Client: An aspartate sits among histidines on one helix of my target, a DUF2218 domain-containing protein from Acinetobacter. What suits that surface?

The target is: MKSTADIFTTDAARIAKRLVNHWKHKFEIEQESSSFTIIMPEAWVLLSPQPEHLHVSIEASEEKLSHLEHVVLDHLIRMGQTPLTATWTQV

My starting nanobody is: QVQLVESGGGLVRPGGSLRLSCAASGSITDDYVLGWYRQAPGKQRELVARILSWAPPDYADSVKGRFTISRDNAKNAVYLQMNSLKPEDTAVYYCNAYNDEEVFEEYWGQGTQVTVSS

Predicted starting complex, target first:
């Protein structure tokens, strides 16, 4: 199951890097160009920074997907120290 | 390990109020995200409200302006004040928690029944 969101921010690269640095001791991180993939037990989180937004893609089981949507946004807000909102689209 | 126990459910008429309480065993720190979910018969469990220490509380659109989530760290408890109750608020209400540092360790209470009947 996959869910995506575009989170408005002009600080996408800094926020994504802070989250990756926070989680790299717990999860495997793969980087391609400016994008990061965080590999979790039975789940993947893709962070793709753009100039005006952070694109987030989460792939997980149907059972875990909604929880991970909350987890990822909660952590992005904490890493960015700024209000962020996400509208998740399940694909 | 955290155990959550809900209380305060009951039968109330439309327009009435109830206050739900969730007592936690074990240490609940500021790193916990706490919330209330509900499930009506034949429906999926849905978010009602979430409280965390680094952002404003989060509410489902259907309860905004009517419900208020709060926490009391000294009592190791989280509350849901439910005002202007409607029949569609009838559900089993569940307390939920996860720790920001242990994101796959989600805790759930056993639930408390809320019935809004005209």
């Amino acid at each position: 199951m996959k869910s995506t969101a575009d989170i408005f921010t002009t600080d996408a690269a800094r926020i994504a890097k802070r989250l990756v640095n926070h989680w790299k001791h717990k999860f495997e991180i793969e980087q391609e160009s400016s994008s990061f993939t965080i590999i979790m037990p039975e789940a993947w989180v893709l962070l793709s920074p753009q100039p005006e937004h952070l694109h987030v893609s989460i792939e997980a089981s149907e059972e875990k997907l909604s929880h991970l949507e909350h987890v990822v946004l909660d952590h992005l807000i904490r890493m960015g120290q700024t209000p962020l909102t996400a509208t998740w689209t399940q694909v | 390990q955290v155990q959550l126990v809900e209380s305060g459910g009951g039968l109330v008429r439309p327009g009435g109020s109830l206050r739900l309480s969730c007592a936690a065993s074990g240490s609940i720190t500021d790193d916990y995200v706490l919330g209330w979910y509900r499930q009506a018969p034949g429906k999926q469990r849905e978010l009602v409200a979430r409280i965390l220490s680094w952002a404003p509380p989060d509410y489902a659109d259907s309860v905004k302006g009517r419900f208020t989530i709060s926490r009391d760290n000294a009592k190791n408890a989280v509350y849901l004040q439910m005002n202007s109750l409607k029949p569609e608020d009838t559900a089993v209400y569940y307390c939920n928690a996860y720790n920001d540092e242990e994101v796959f360790e989600e805790y759930w209470g056993q639930g408390t029944q809320v019935t809004v009947s005209s």

Consultant: Every structure and binding effect here is inferred by computation, not observed. Numbering is sequential along each chain, not by an antibody scheme. Each step edits the parent sequence, the best nanobody so far.

Client: Take Y98L with E106S. In the binder's CDR3, Tyr98 lies against the target's His67 and Val71 and hydrogen-bonds to that aspartate, Asp74. Glu106 touches and hydrogen-bonds to target His67.

Consultant: Predicted binding is far weaker, with no reliable placement. Leucine cannot hydrogen-bond to Asp74 and serine may be too short for His67; either could matter.

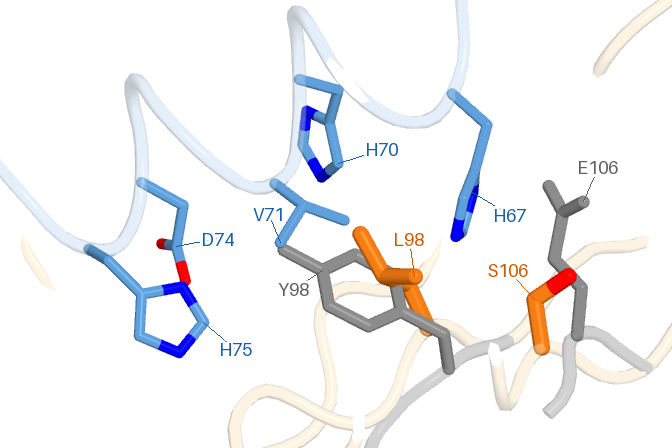
Y98L and E106S near target His67, Val71 and Asp74, with old side chains gray, new ones orange and target residues blue. Here and below, any dashes link polar atoms that lie close in one sampled model; some don't hold up in repeat predictions, and the text doesn't count them.

Client: What about W54Q with Y98T? Trp54, in CDR2, covers target Asp74, Ile77 and Arg78 and hydrogen-bonds to Asp74's backbone.

Consultant: Computed binding goes down sharply, and the complex is uncertain. Removing both aromatic rings probably leaves too little surface against the helix.

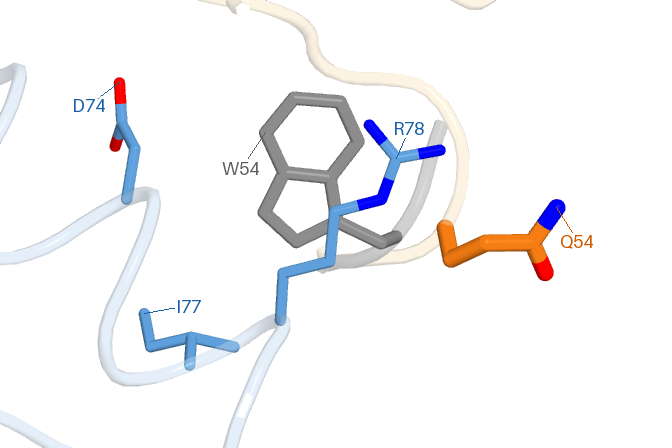
W54Q, laid onto the parent's pose, with target Asp74, Ile77 and Arg78.

Client: And L52S with D100K? Leu52 touches target Asp74, while Asp100 hydrogen-bonds to target His75 and salt-bridges Arg78.

Consultant: Predicted binding is stronger, so both carry forward. Ser52 makes no lasting contact, and binder Val33 now meets Asp74. Lys100 keeps a backbone hydrogen bond to His75 and leans on Arg78 despite their like charges. Packing may count more than charge here, though either edit could be responsible.

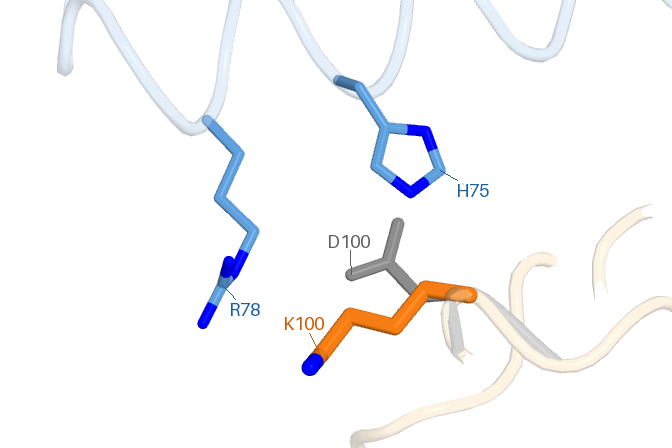
D100K beside target His75 and Arg78.

Client: Next, R50E with Y98W, again replacing Tyr98? Arg50, in CDR2, rests on target His70 and salt-bridges Asp74.

Consultant: The pair is computed to be very unfavorable, with no dependable pose. Glutamate would plausibly repel Asp74, and tryptophan lacks tyrosine's hydroxyl.

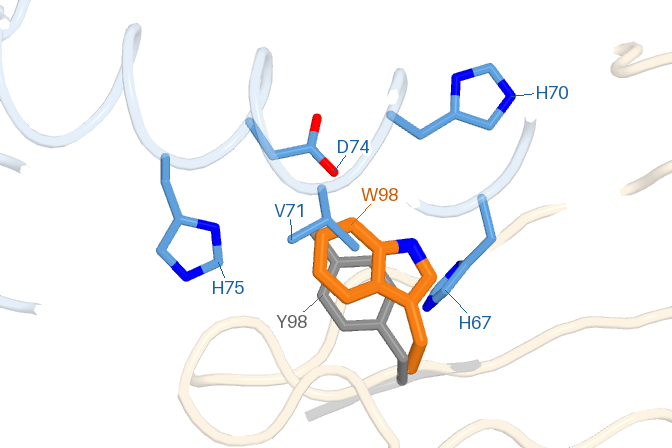
Y98W, laid onto the parent's pose, near target His67, Val71 and Asp74.

Client: How about A55L with K100E? Ala55 grazes target Ile77, and Lys100 lies by His75 and Arg78.

Consultant: Predicted binding is much weaker, and placement is unresolved. The starting design accommodates an acid at 100, so charge alone is an unlikely explanation; leucine may crowd the helix.

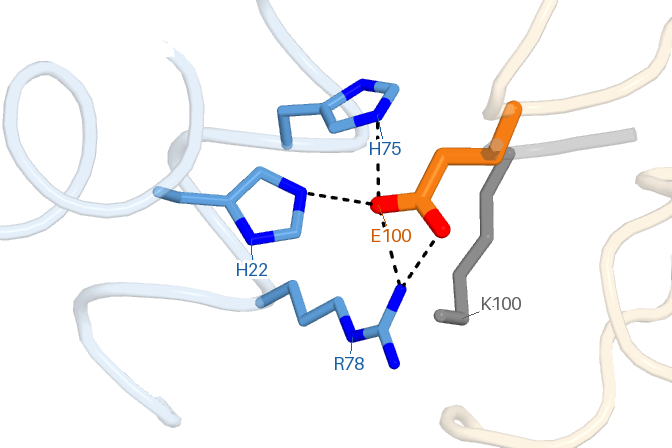
K100E with target His22, His75 and Arg78.

Client: V33E with R50T? Val33, in CDR1, and Arg50 both contact target Asp74.

Consultant: Computed binding goes far down, leaving no credible arrangement. Removing a positive charge and adding a negative one probably makes this patch inhospitable to Asp74.

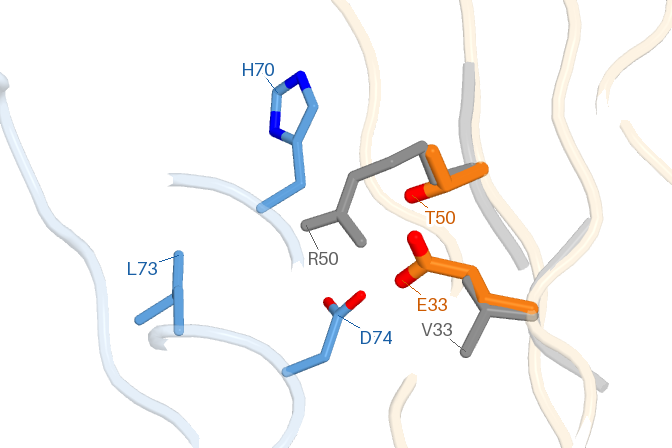
R50T and V33E, laid onto the parent's pose, near target His70, Leu73 and Asp74.

Client: Suppose R50P, at that same arginine, joins F104Y. Phe104 nestles among target Phe27, Met40, Pro41 and Leu68.

Consultant: That is computed to be strongly unfavorable, without a trustworthy complex. Proline forfeits the salt bridge and may distort its strand, while tyrosine could push a hydroxyl into a greasy pocket.

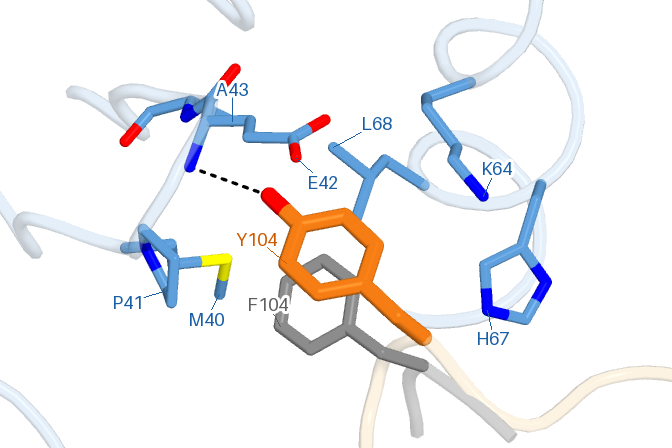
F104Y among target Met40, Pro41 and Leu68.

Client: What of A55V with Y98W, changing the alanine by target Ile77 and the tyrosine bonded to Asp74?

Consultant: Predicted binding is weaker, and the nanobody shifts. Val55 meets target His70, Leu73 and Asp74, while Trp98 meets Lys64 and His67. Binder Arg50, Trp54 and residue 98 all lose their bonds to Asp74, which likely outweighs the new contacts.

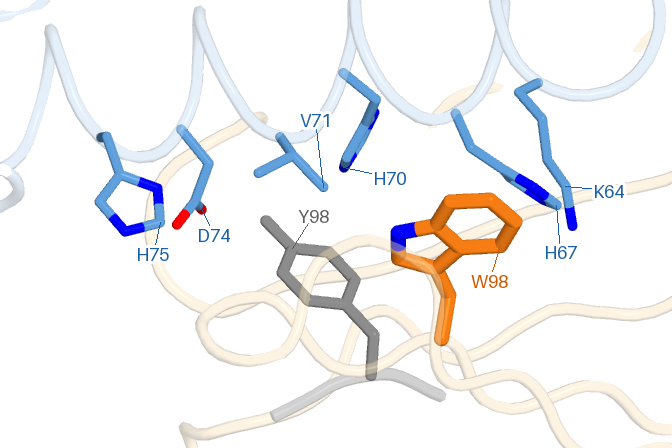
Y98W with target Lys64, His67 and Asp74.

Client: And V103Y with F104Y, beside and in that pocket? Val103 touches target Val71, and its backbone hydrogen-bonds to His67.

Consultant: Computed binding goes down steeply, and no pose is convincing. Two larger, more polar side chains may overfill this region.

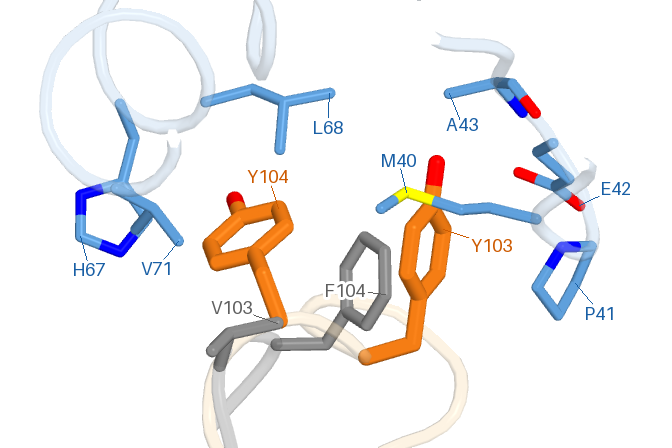
V103Y and F104Y near target Met40, Leu68 and Val71.

Client: P56G with K100V? Pro56 has no regular target partner, and Lys100 leans on target Arg78.

Consultant: Predicted binding is about the same, so the parent sequence stays. Gly56 is equally uninvolved. Val100 keeps the backbone bond to target His75 and packs there instead, and binder Asp31 regains its starting salt bridge to Arg78. Gains and losses may cancel.

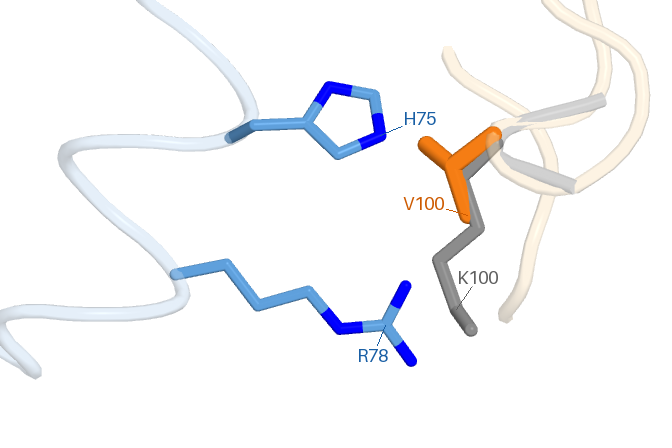
K100V beside target His75 and Arg78.

Client: Consider R50S with V103I, at the residues facing target Asp74 and Val71 respectively.

Consultant: They are computed to be highly unfavorable, with the docking left unclear. Isoleucine adds just one carbon, so I suspect the lost salt bridge, though crowding remains possible.

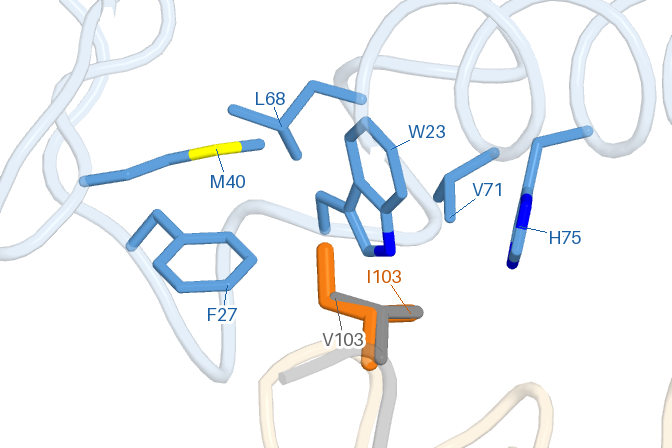
V103I among target Trp23, Phe27 and Val71.

Client: What if P56G, at the noncontacting proline, accompanies K100Y, at the lysine by target Arg78?

Consultant: Computed binding goes up, and both edits enter the parent sequence. Tyr100 keeps the backbone bond and spreads across target His22, His75 and Arg78, while binder Asp31 again pairs with Arg78. The valine variant also has Gly56, so the advantage over it belongs to tyrosine, probably because its broad ring suits histidine and arginine surfaces.

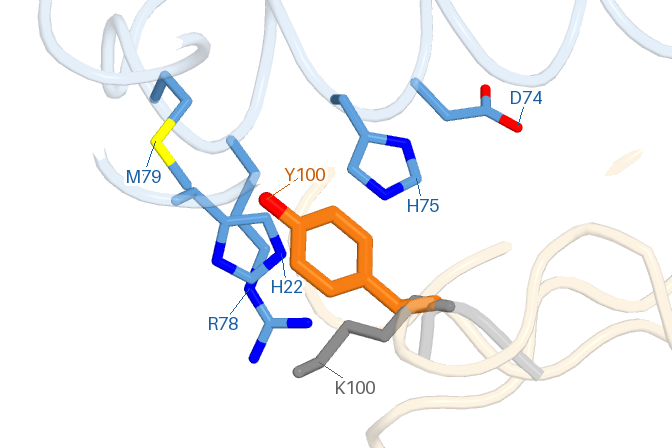
K100Y with target His22, His75 and Arg78.

Client: Then Y100D with F104Y, replacing that ring and the phenylalanine in the target's Met40 pocket?

Consultant: Predicted binding is far weaker, with no secure placement. Aspartate gives up the ring's packing, but it is also the starting residue. Suspicion falls more on F104Y, present in three steep declines, though never alone.

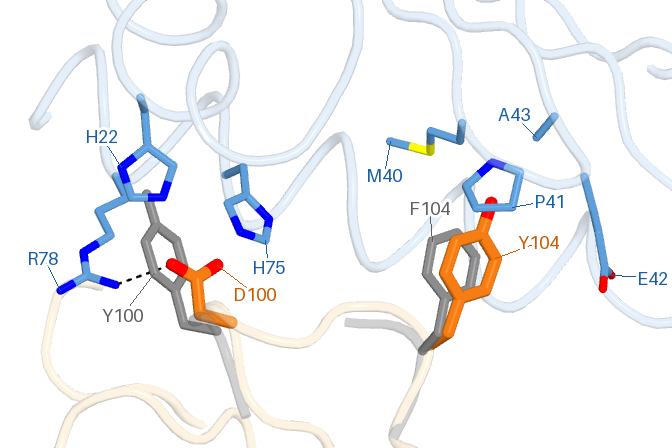
Y100D and F104Y near target His75, Arg78 and Met40.

Client: Y98S with E102I? Tyr98 bonds to target Asp74, and Glu102 salt-bridges target Lys26.

Consultant: Computed binding goes down. Ser98 only brushes target His67 and Val71, and Ile102 finds no stable partner. Binder Glu101 takes over the Lys26 bridge, so losing the tyrosine seems costlier, especially as binder Trp54 also loses packing.

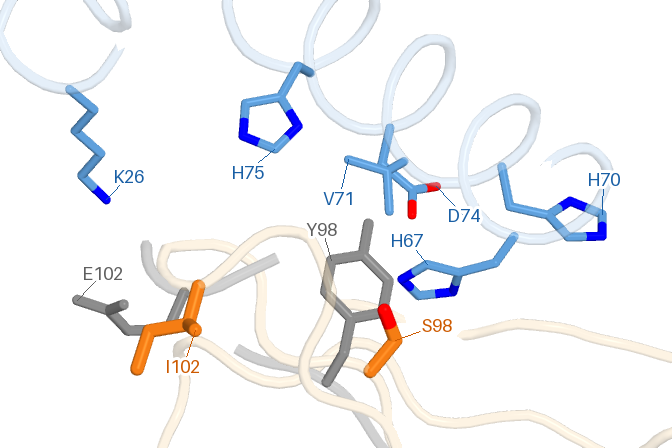
Y98S and E102I near target His67, Val71 and Lys26.

Client: How do S52F and Y100I fare? Ser52 makes no lasting contact, and Tyr100 spans target His22, His75 and Arg78.

Consultant: Together they are computed to be very unfavorable. Both newcomers touch target Asp74, but Ile100 misses His22, and binder Trp54 loses its hold on Asp74. Crowding around the aspartate may be responsible.

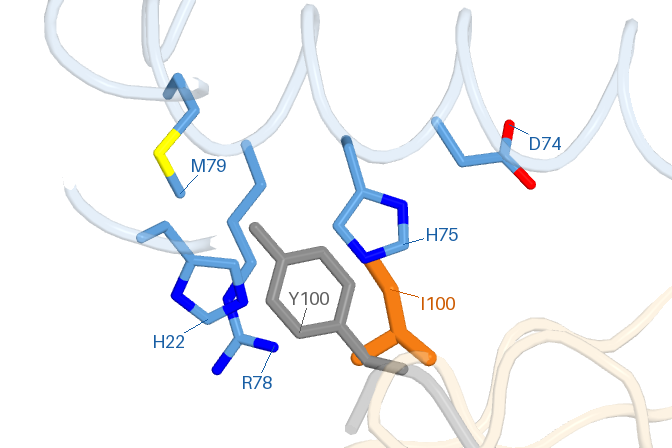
Y100I with target His22, Asp74, His75 and Arg78.

Client: A55G with E101G? Ala55 rests on target Ile77, and Glu101's backbone hydrogen-bonds to target Lys26.

Consultant: Predicted binding is much weaker, and the pose is indeterminate. Glycine could keep that backbone bond, so added flexibility in both loops is a plausible cause.

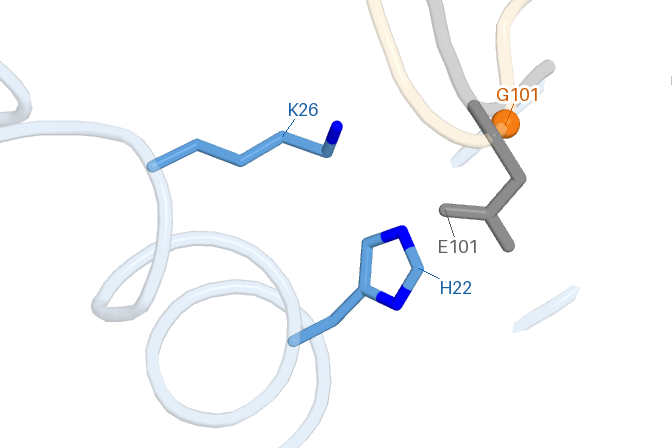
E101G, laid onto the parent's pose, near target His22 and Lys26.

Client: And Y32W in CDR1 with E105P in CDR3? Neither old residue consistently touches the target.

Consultant: Computed binding goes up, and both are kept. Neither new residue makes steady contact either. Binder Val103 gains target Trp23 and Phe27, while binder Phe104 trades Phe27 and Pro41 for Lys64. Proline might favor a helpful loop shape, but the contacts do not settle the cause.

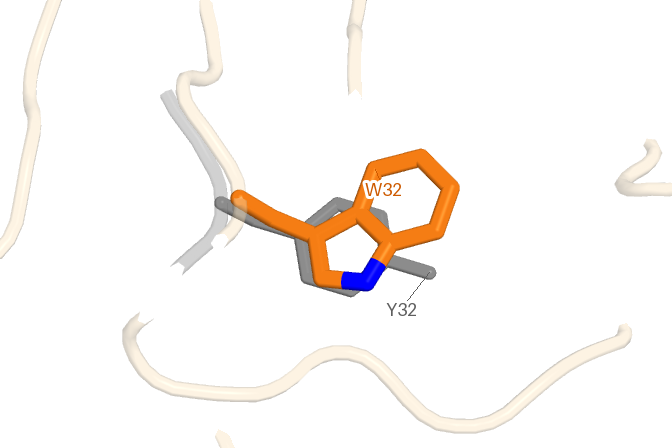
Y32W, with no target residue close enough to draw.

Client: What about R50K with Y100N? Arg50 engages target His70 and Asp74, and Tyr100 covers His22, His75 and Arg78.

Consultant: Predicted binding is far weaker. Lys50 keeps the salt bridge but loses His70, and Asn100 contacts only His75. Binder Phe104 also leaves target Met40. Charge and hydrogen bonds apparently cannot replace the lost packing.

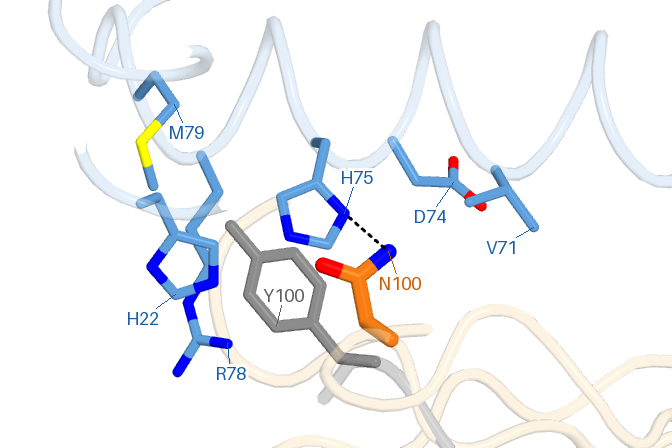
Y100N with target His22, His75 and Arg78.

Client: Which design comes out best?

Consultant: The one carrying Y32W, L52S, P56G, D100Y and E105P. Its modelled interface is confident, and its predicted binding is far stronger than the start's.

Its sequence is: QVQLVESGGGLVRPGGSLRLSCAASGSITDDWVLGWYRQAPGKQRELVARISSWAGPDYADSVKGRFTISRDNAKNAVYLQMNSLKPEDTAVYYCNAYNYEEVFPEYWGQGTQVTVSS

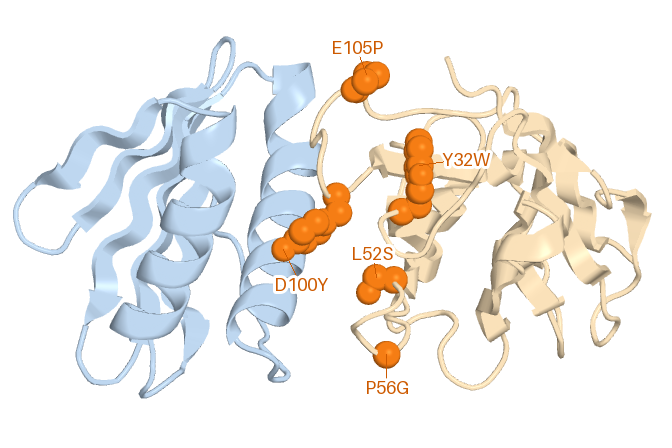
The final complex, target pale blue and binder pale orange, with side chains that differ from the start as orange spheres.

Client: So what does this target want?

Consultant: The predictions favor surrounding target Asp74 with binder Arg50 for charge and packing, Tyr98 for a ring and hydroxyl, and Trp54 for a broad face extending to Ile77 and Arg78. They favor tyrosine at 100 across target His22, His75 and Arg78. Binder Val103 and Phe104 supply nonpolar side chains for the patch around target Trp23, Phe27, Met40, Leu68 and Val71. At the edges, binder Asp31 and Glu102 complement target Arg78 and Lys26.

They disfavor replacing binder Arg50 or Tyr98, adding acids near target Asp74, putting bulk at 52 or 55, a hydroxyl at 104, or glycines at 55 and 101. Because the edits come in pairs, each individual warning remains an inference.